Interviewer: The target is a DUF7320 domain-containing protein: MLSDAKFSHDEFIAKVKIFAQEVANRVPGSKVTLRRESSFNYVDAYIITVNNGKSNQHTQLALTGTGQVEMTNILGHI

The starting antibody Fv, numbered sequentially along each chain, is: VH: EVQLVESGGGLMRPGGSLKLSCAASGFTISDYSFSWVRQTPEKRLEWVAYIHNYDNRTYYADTEKGRFTISRDNAKNTLYLQLSSLKIEDTAMYYCVRDSRDTPYFEYWGQGTSVTVSS VL: DIKMTQSPSSMYASLGERVTFTCKASQDIIYKLSWFQQRPGKSPKTLIYRASNLADGVPSRFSGSGSGQDYSLTISSLEYEDMGVYFCLQDNTLPLTFGGGTKLELK

In silico complex, binder last:
């Protein structure tokens, strides 16, 4: 899923932090971690992992070369 | 319509140098990321080099980065691969490959240009 | 490096049959997998990107699926023009690596 709006790198990092906090608020009792991914074909990327005690769910947020934010659910398809 | 046409291949001796070109039409090359990919005589595909559309940063498969250089000339709408210190193992068909503009993936492949390195 | 394994190296199938190709990555590649078709004497052509998205102009009989380390390409009903070699590629981690290919031959 790609955003319509364009983001600077700093705006992207802020969006990632806000998203991680929103996920943490929505799933009380889960552990939410944020990890920067090494990426060559994106400007930058982060993996948000939600651990609910049984399994991990992963979401990638990435900034594209055109300034769009791409969200990929590891268990789903964009 | 989108076209990618490679040229500049040929028969070379080991130790030689060669500059491959990829002429683009139907779009502006500076808006896109590109790879060079080669296909060996055994038909294996090997990624060679990448240039990013954001900041022209480059990446190479060869750990001895000084042999190959990817570049572009926006005025000529042309992508290049400079091959130096050629080895017999560099014998292959060389393709330029354009990424999709937004989501990065290999979208379009060129026609290929053949490089043969032999004694 | 991430190793991409395609099995088998060649297949035989009849027109109209359902054909499935597999590609296994040596580690999780997070849906960053593409499929390509190379018809005899031609350059490769992109079929599928990001595991399951059909590239523009690709017939709907092609589909992709999978997650993690295990990915598949399916042709729902084989046509004569589908002869060729099918490659997978991961672009999650440098260096980019291709599978060895699966050659599709008609009976």
């Amino acid at each position: 899923m790609l955003s319509d709006a364009k983001f600077s790198h700093d705006e992207f990092i802020a969006k990632v932090k806000i998203f991680a906090q929103e996920v943490a608020n929505r799933v009380p009792g889960s552990k939410v971690t944020l990890r920067r991914e090494s990426s060559f074909n994106y400007v930058d990327a982060y993996i948000i992992t939600v651990n609910n005690g049984k399994s991990n769910q992963h979401t990638q947020l990435a900034l594209t070369g055109t300034g769009q934010v791409e969200m990929t659910n590891i268990l789903g398809h964009i | 319509e989108v076209q990618l046409v490679e040229s500049g291949g040929g028969l070379m001796r080991p130790g030689g140098s060669l500059k491959l070109s990829c002429a683009a039409s139907g779009f502006t090359i500076s808006d896109y990321s590109f790879s060079w990919v080669r296909q060996t005589p055994e038909k294996r595909l090997e990624w060679v080099a990448y240039i990013h559309n954001y900041d022209n940063r480059t990446y190479y498969a060869d750990t001895e980065k000084g042999r190959f250089t990817i570049s572009r000339d926006n005025a000529k709408n042309t992508l290049y691969l400079q091959l130096s210190s050629l080895k017999i193992e560099d014998t292959a068909m060389y393709y330029c490959v354009r990424d999709s503009r937004d989501t990065p993936y290999f979208e379009y492949w060129g026609q290929g240009t053949s490089v043969t390195v032999s004694s | 490096d991430i190793k991409m394994t395609q099995s088998p190296s060649s297949m035989y199938a009849s027109l109209g049959e359902r054909v499935t190709f597999t590609c296994k990555a040596s580690q999780d590649i997070i849906y960053k997998l593409s499929w390509f078709q190379q018809r005899p004497g031609k350059s490769p052509k992109t079929l599928i990107y990001r595991a399951s998205n059909l590239a523009d102009g690709v017939p709907s009989r092609f589909s992709g699926s999978g997650s993690g380390q295990d990915y598949s390409l399916t042709i729902s009903s084989l046509e004569y023009e589908d002869m060729g070699v099918y490659f997978c590629l991961q672009d999650n981690t440098l260096p980019l690596t291709f599978g060895g290919g699966t050659k599709l031959e008609l009976k």

Designer: All structures and substitution effects here are computed predictions, not measurements.

Interviewer: Light-chain Leu94 rests against target Phe40. Hypothetically, would methionine in its place make binding worse or better?

Designer: Worse, by prediction. The candidate has no reliable placement on the target, so the cause is unclear.

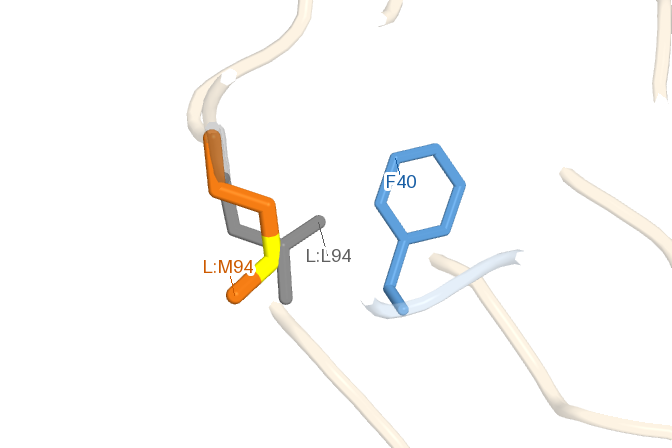
Methionine (orange) in place of light-chain Leu94 (gray), with target Phe40 (blue). Each close-up shows one of several predicted models, with close polar atoms joined by dashes; the text goes by what most predictions agree on, which may be fewer bonds.

Interviewer: Heavy-chain Pro104 lies against target Asn41 and Tyr42. Would a candidate with arginine there outcompete the working design?

Designer: No, it is expected to lose. Its docking is uncertain; perhaps a long, charged side chain fits poorly where the compact ring sits.

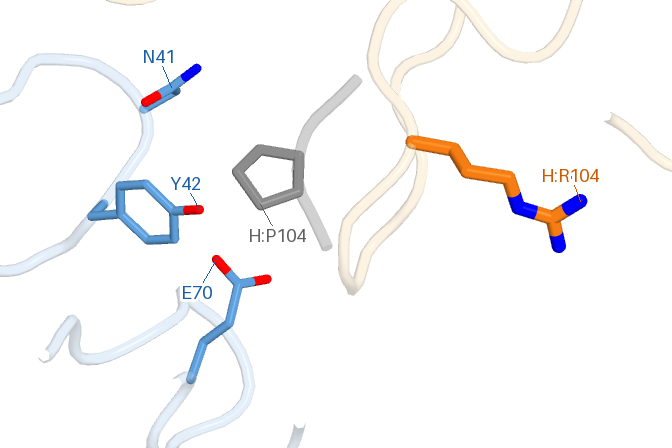
Arginine in place of heavy-chain Pro104, overlaid on the earlier pose, with target Asn41, Tyr42 and Glu70.

Interviewer: Light-chain Ser52 makes no lasting target contact. Can a candidate with asparagine there out-bind the working design?

Designer: No, a tie is predicted, probably because asparagine doesn't engage the target either.

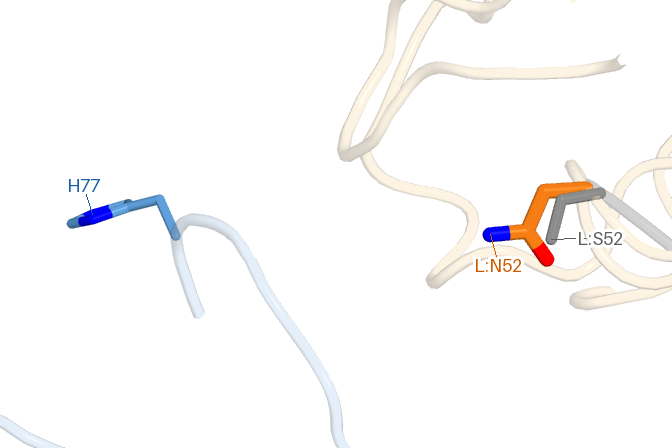
Asparagine in place of light-chain Ser52, with target His77.

Interviewer: Light-chain Arg50 hydrogen-bonds to target Tyr42 and Thr72 and forms a salt bridge with Glu70. With leucine there, plus phenylalanine in place of light-chain Leu94 beside target Phe40, would the complex be more or less stable?

Designer: Less stable, as modelled, with no trustworthy binding arrangement. Leucine cannot make arginine's polar bonds, but either substitution could be responsible.

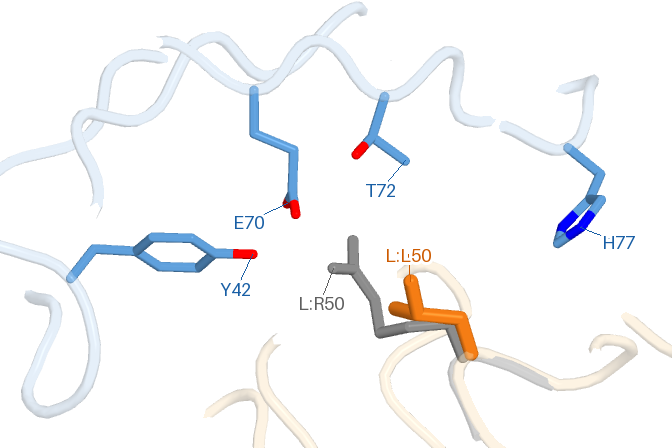
Leucine in place of light-chain Arg50, overlaid on the earlier pose, with target Tyr42, Glu70, Thr72 and His77.

Interviewer: Say whether glutamine in place of that same light-chain Arg50, alone, raises binding.

Designer: It doesn't; it lowers predicted binding. The new contacts are unresolved, but glutamine is polar and uncharged, suggesting that the positive charge facing target Glu70 matters.

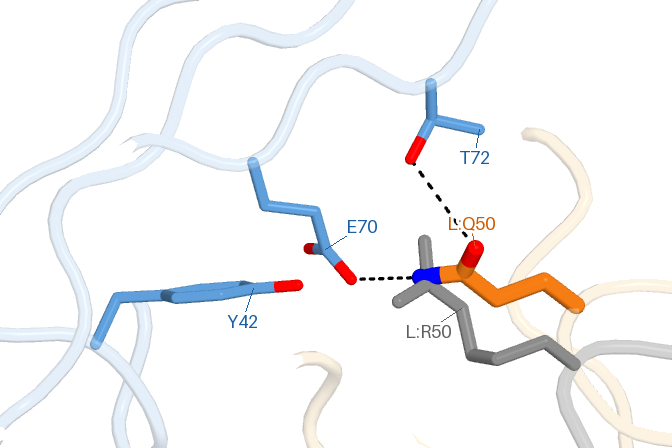
Glutamine in place of light-chain Arg50, with target Tyr42, Glu70 and Thr72.

Interviewer: Heavy-chain Arg101 only grazes target Thr66. Would tyrosine there make binding worse or better?

Designer: Worse, in the prediction. No dependable pose emerges, and so faint an original contact doesn't explain the loss.

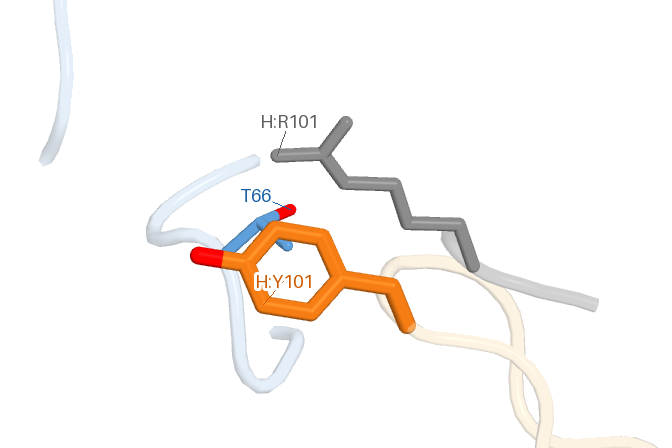
Tyrosine in place of heavy-chain Arg101, with target Thr66.

Interviewer: Light-chain Asn92 and Thr93, in CDR-L3, have no consistent target partners. Would tyrosine in place of Asn92 and lysine in place of Thr93 outcompete the working design?

Designer: Yes, the prediction says they would, and this becomes the working design. Tyrosine leans on target Glu37 and hydrogen-bonds to it, while lysine forms a salt bridge with it. Elsewhere, light-chain Lys32 gains bonds to target Tyr42 and Glu70, light-chain Asp91 gains a backbone hydrogen bond to target Asn41, and light-chain Tyr31 leaves target Ile74. Engaging the acidic side chain likely helps, though neither substitution can be credited alone.

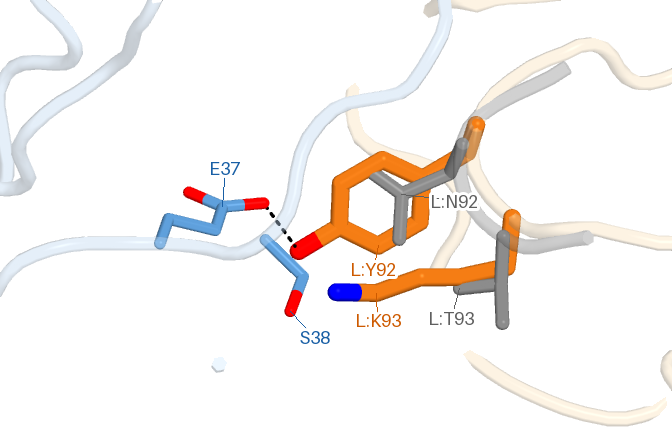
Tyrosine and lysine in place of light-chain Asn92 and Thr93, with target Glu37 and Ser38.

Interviewer: Heavy-chain Tyr50 presses on target Phe40 and Asn41, and heavy-chain Asp102 hydrogen-bonds to target Thr66. With threonine in place of Tyr50 and glutamate in place of Asp102, is the complex more or less stable?

Designer: Far less stable, as computed, and without a credible docking. Losing the aromatic ring, lengthening the acid, or both could be the cause.

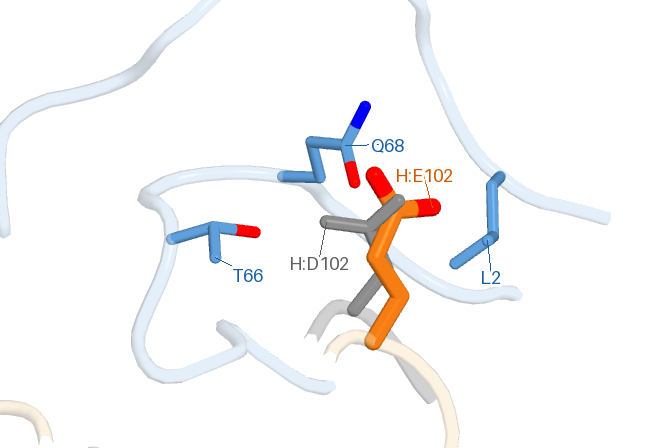
Glutamate in place of heavy-chain Asp102, with target Leu2, Thr66 and Gln68.

Interviewer: Heavy-chain His52, in CDR-H2, touches target Asn41 and Tyr42 and hydrogen-bonds to the Asn41 backbone. Say whether phenylalanine there raises binding.

Designer: It does, by a large predicted margin, and it is carried forward. The ring covers target Asn41, Tyr42, Val43 and Gly65. Broader nonpolar packing apparently outweighs losing both histidine's hydrogen bond and one between heavy-chain Thr103 and target Glu70.

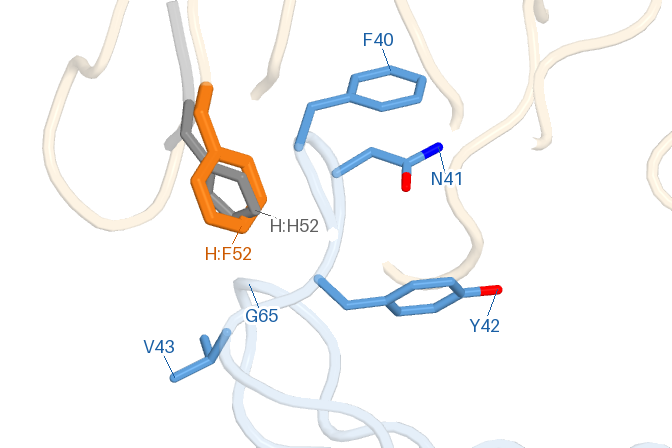
Phenylalanine in place of heavy-chain His52, with target Phe40, Asn41, Tyr42, Val43 and Gly65.

Interviewer: Light-chain Leu96 sits against target Phe40. Hypothetically, would proline there be worse or better?

Designer: Better, as modelled, so it joins the working design. Proline keeps that contact, and light-chain Lys93 gains a hydrogen bond to the backbone of target Ser38. Proline may hold the loop in a favorable shape.

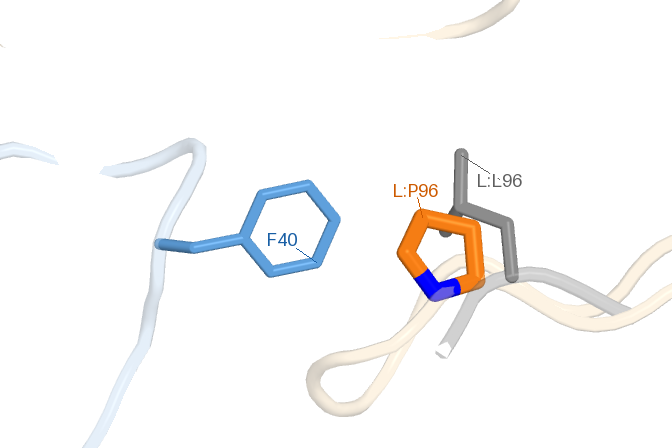
Proline in place of light-chain Leu96, with target Phe40.

Interviewer: Would phenylalanine in place of that light-chain Pro96, next to target Phe40, outcompete the working design?

Designer: No, it is predicted to lose heavily. It still meets target Phe40, but heavy-chain Tyr50 no longer does, and the backbone hydrogen bonds involving light-chain Asp91 and Lys93 disappear. The bulky ring probably crowds its neighbors.

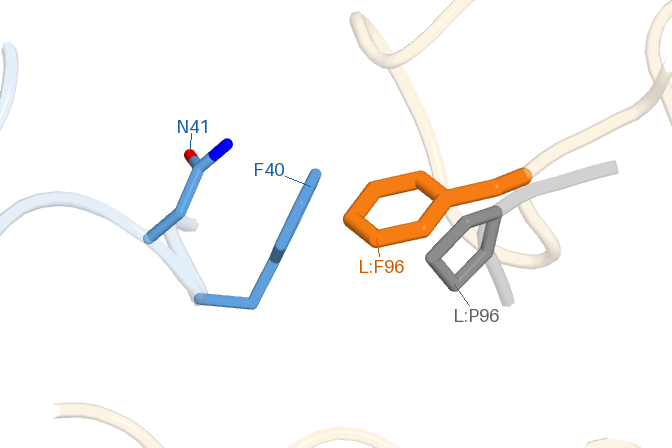
Phenylalanine in place of light-chain Pro96, with target Phe40 and Asn41.

Interviewer: Heavy-chain Thr103 now just brushes target Leu2 and Glu70. Can an isoleucine candidate out-bind the working design?

Designer: No, it ties in the prediction, so threonine stays. Isoleucine settles against target Leu2, apparently adding too little to matter.

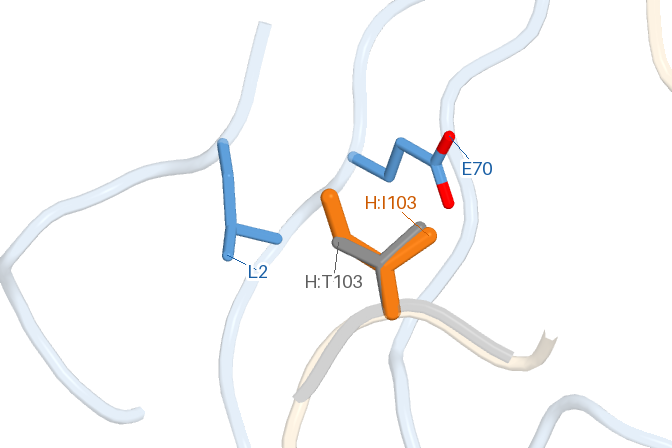
Isoleucine in place of heavy-chain Thr103, with target Leu2 and Glu70.

Interviewer: With alanine in place of light-chain Leu94, which contacts target Phe40, would the complex be more or less stable?

Designer: About equally stable, as computed, and leucine remains. Alanine still reaches the ring. The position may need little bulk and disfavor longer side chains, although the methionine result comes from an earlier working design.

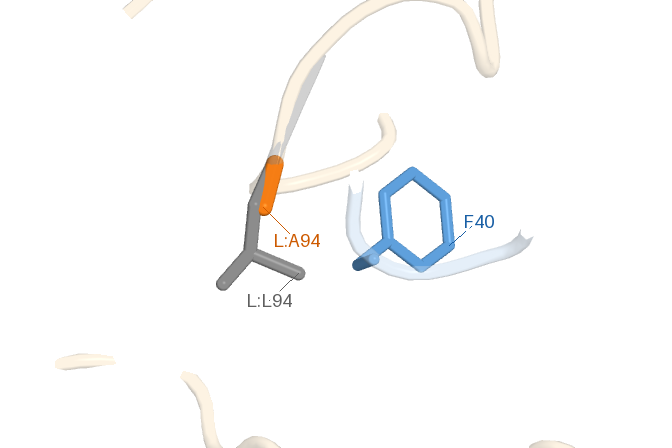
Alanine in place of light-chain Leu94, with target Phe40.

Interviewer: Heavy-chain Tyr59 also borders target Phe40. Say whether isoleucine there raises binding.

Designer: It doesn't; predicted binding falls sharply. Isoleucine keeps the contact, but others rearrange: for example, heavy-chain Asp102 leaves target Gln68, and light-chain Ile30 leaves target Gln60. Tyrosine's flat ring may help seat the whole interface.

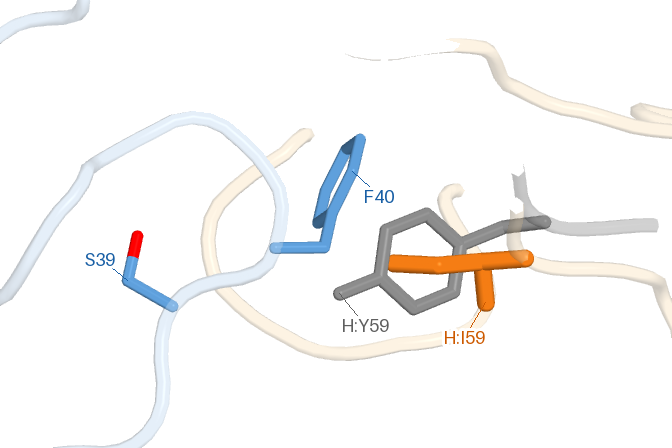
Isoleucine in place of heavy-chain Tyr59, with target Ser39 and Phe40.

Interviewer: Light-chain Tyr31 skims target Thr72, Asn73 and Leu75. Would phenylalanine there make binding worse or better?

Designer: Neither, by prediction, so it isn't adopted. Phenylalanine lies against target Leu75, and the hydroxyl seems dispensable.

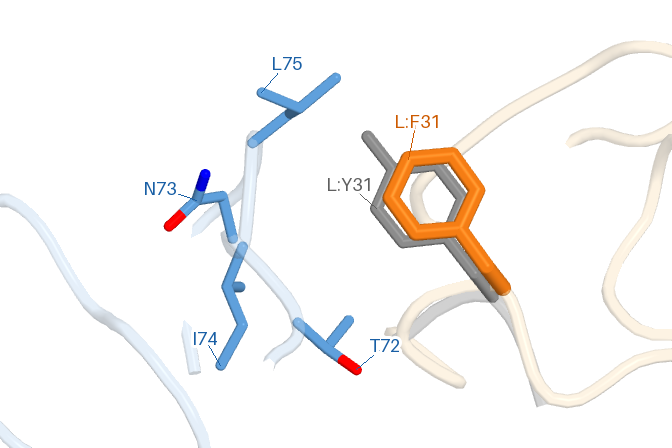
Phenylalanine in place of light-chain Tyr31, with target Thr72, Asn73, Ile74 and Leu75.

Interviewer: Heavy-chain Phe34 has no regular contact with the target. Would methionine there outcompete the working design?

Designer: Plausibly not; the predictions look evenly matched, and phenylalanine stays. Methionine also keeps clear of the target, which probably explains the tie.

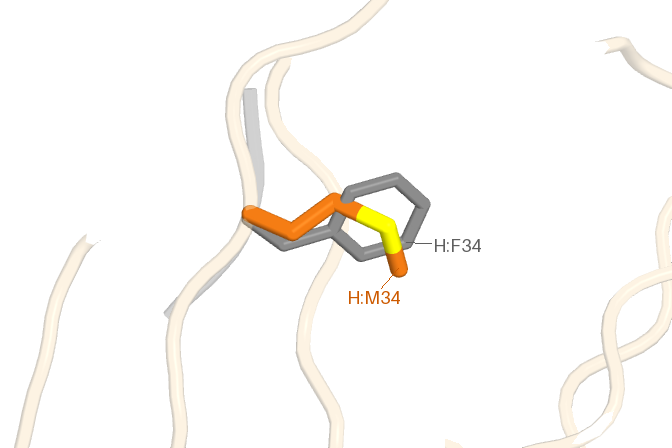
Methionine in place of heavy-chain Phe34, with no target residue near enough to draw.

Interviewer: Light-chain Tyr92 rests on target Glu37 and hydrogen-bonds to it. Can a histidine candidate out-bind the working design?

Designer: No, it is expected to fall short. Histidine only grazes target Glu37 and Phe40 and, among other shifts, light-chain Lys32 loses its bonds to target Tyr42 and Glu70. Tyrosine's longer reach seems important.

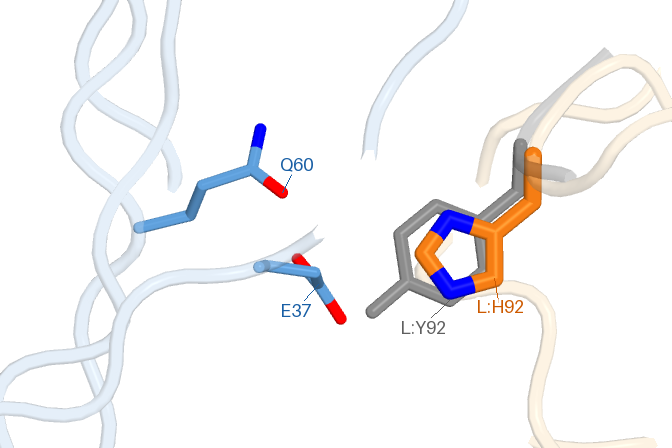
Histidine in place of light-chain Tyr92, with target Glu37 and Gln60.

Interviewer: Heavy-chain Asn53 abuts target Gly65. With glutamine there, would the complex be more or less stable?

Designer: About equally stable, as modelled, so asparagine stays. Glutamine makes the same contact, and its extra length appears to add nothing.

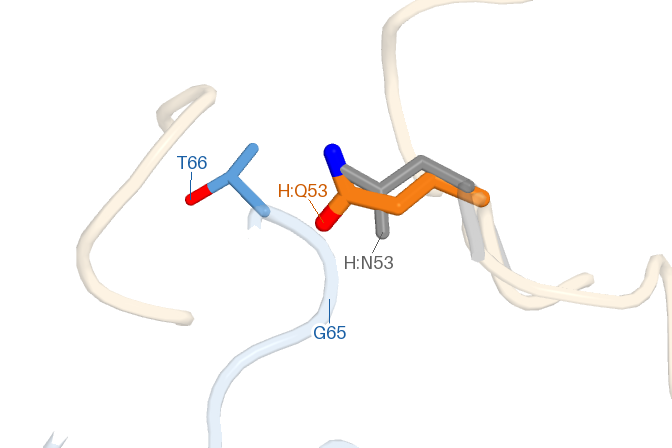
Glutamine in place of heavy-chain Asn53, with target Gly65 and Thr66.

Interviewer: Which design comes out best overall?

Designer: The one carrying heavy-chain Phe52 and light-chain Tyr92, Lys93 and Pro96. It is predicted to bind far better than the start, with a confidently modelled interface: VH: EVQLVESGGGLMRPGGSLKLSCAASGFTISDYSFSWVRQTPEKRLEWVAYIFNYDNRTYYADTEKGRFTISRDNAKNTLYLQLSSLKIEDTAMYYCVRDSRDTPYFEYWGQGTSVTVSS VL: DIKMTQSPSSMYASLGERVTFTCKASQDIIYKLSWFQQRPGKSPKTLIYRASNLADGVPSRFSGSGSGQDYSLTISSLEYEDMGVYFCLQDYKLPPTFGGGTKLELK

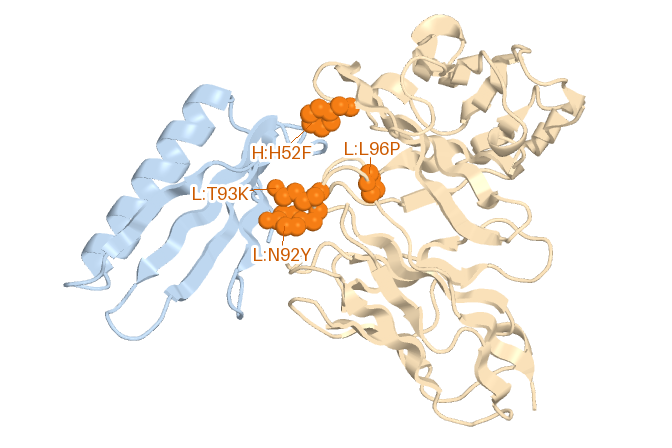
The final complex, with the target pale blue, the binder pale orange and the substituted side chains as orange spheres.

Interviewer: What does this target want from a binder?

Designer: The predictions favor rings around the target's stretch from Phe40 to Val43. Heavy-chain Tyr50 and Tyr59 meet target Phe40, alongside compact light-chain Pro96 and leucine or alanine at light-chain position 94. Heavy-chain Pro104 lies against target Asn41 and Tyr42, and nonpolar heavy-chain Phe52 extends that coverage to target Val43 and Gly65.

Around this core, they favor positive charges and hydrogen-bond donors facing the target's acids: light-chain Arg50 and Lys32 for target Glu70, and light-chain Tyr92 and Lys93 for target Glu37.

In the light chain, they argue against removing the charge at 50, or placing histidine at 92, methionine at 94 or a bulky ring at 96. In the heavy chain, they disfavor isoleucine at 59, tyrosine at 101, arginine at 104, and threonine at 50 combined with glutamate at 102. Extra nonpolar contact with target Leu2 or Leu75 brings no predicted gain.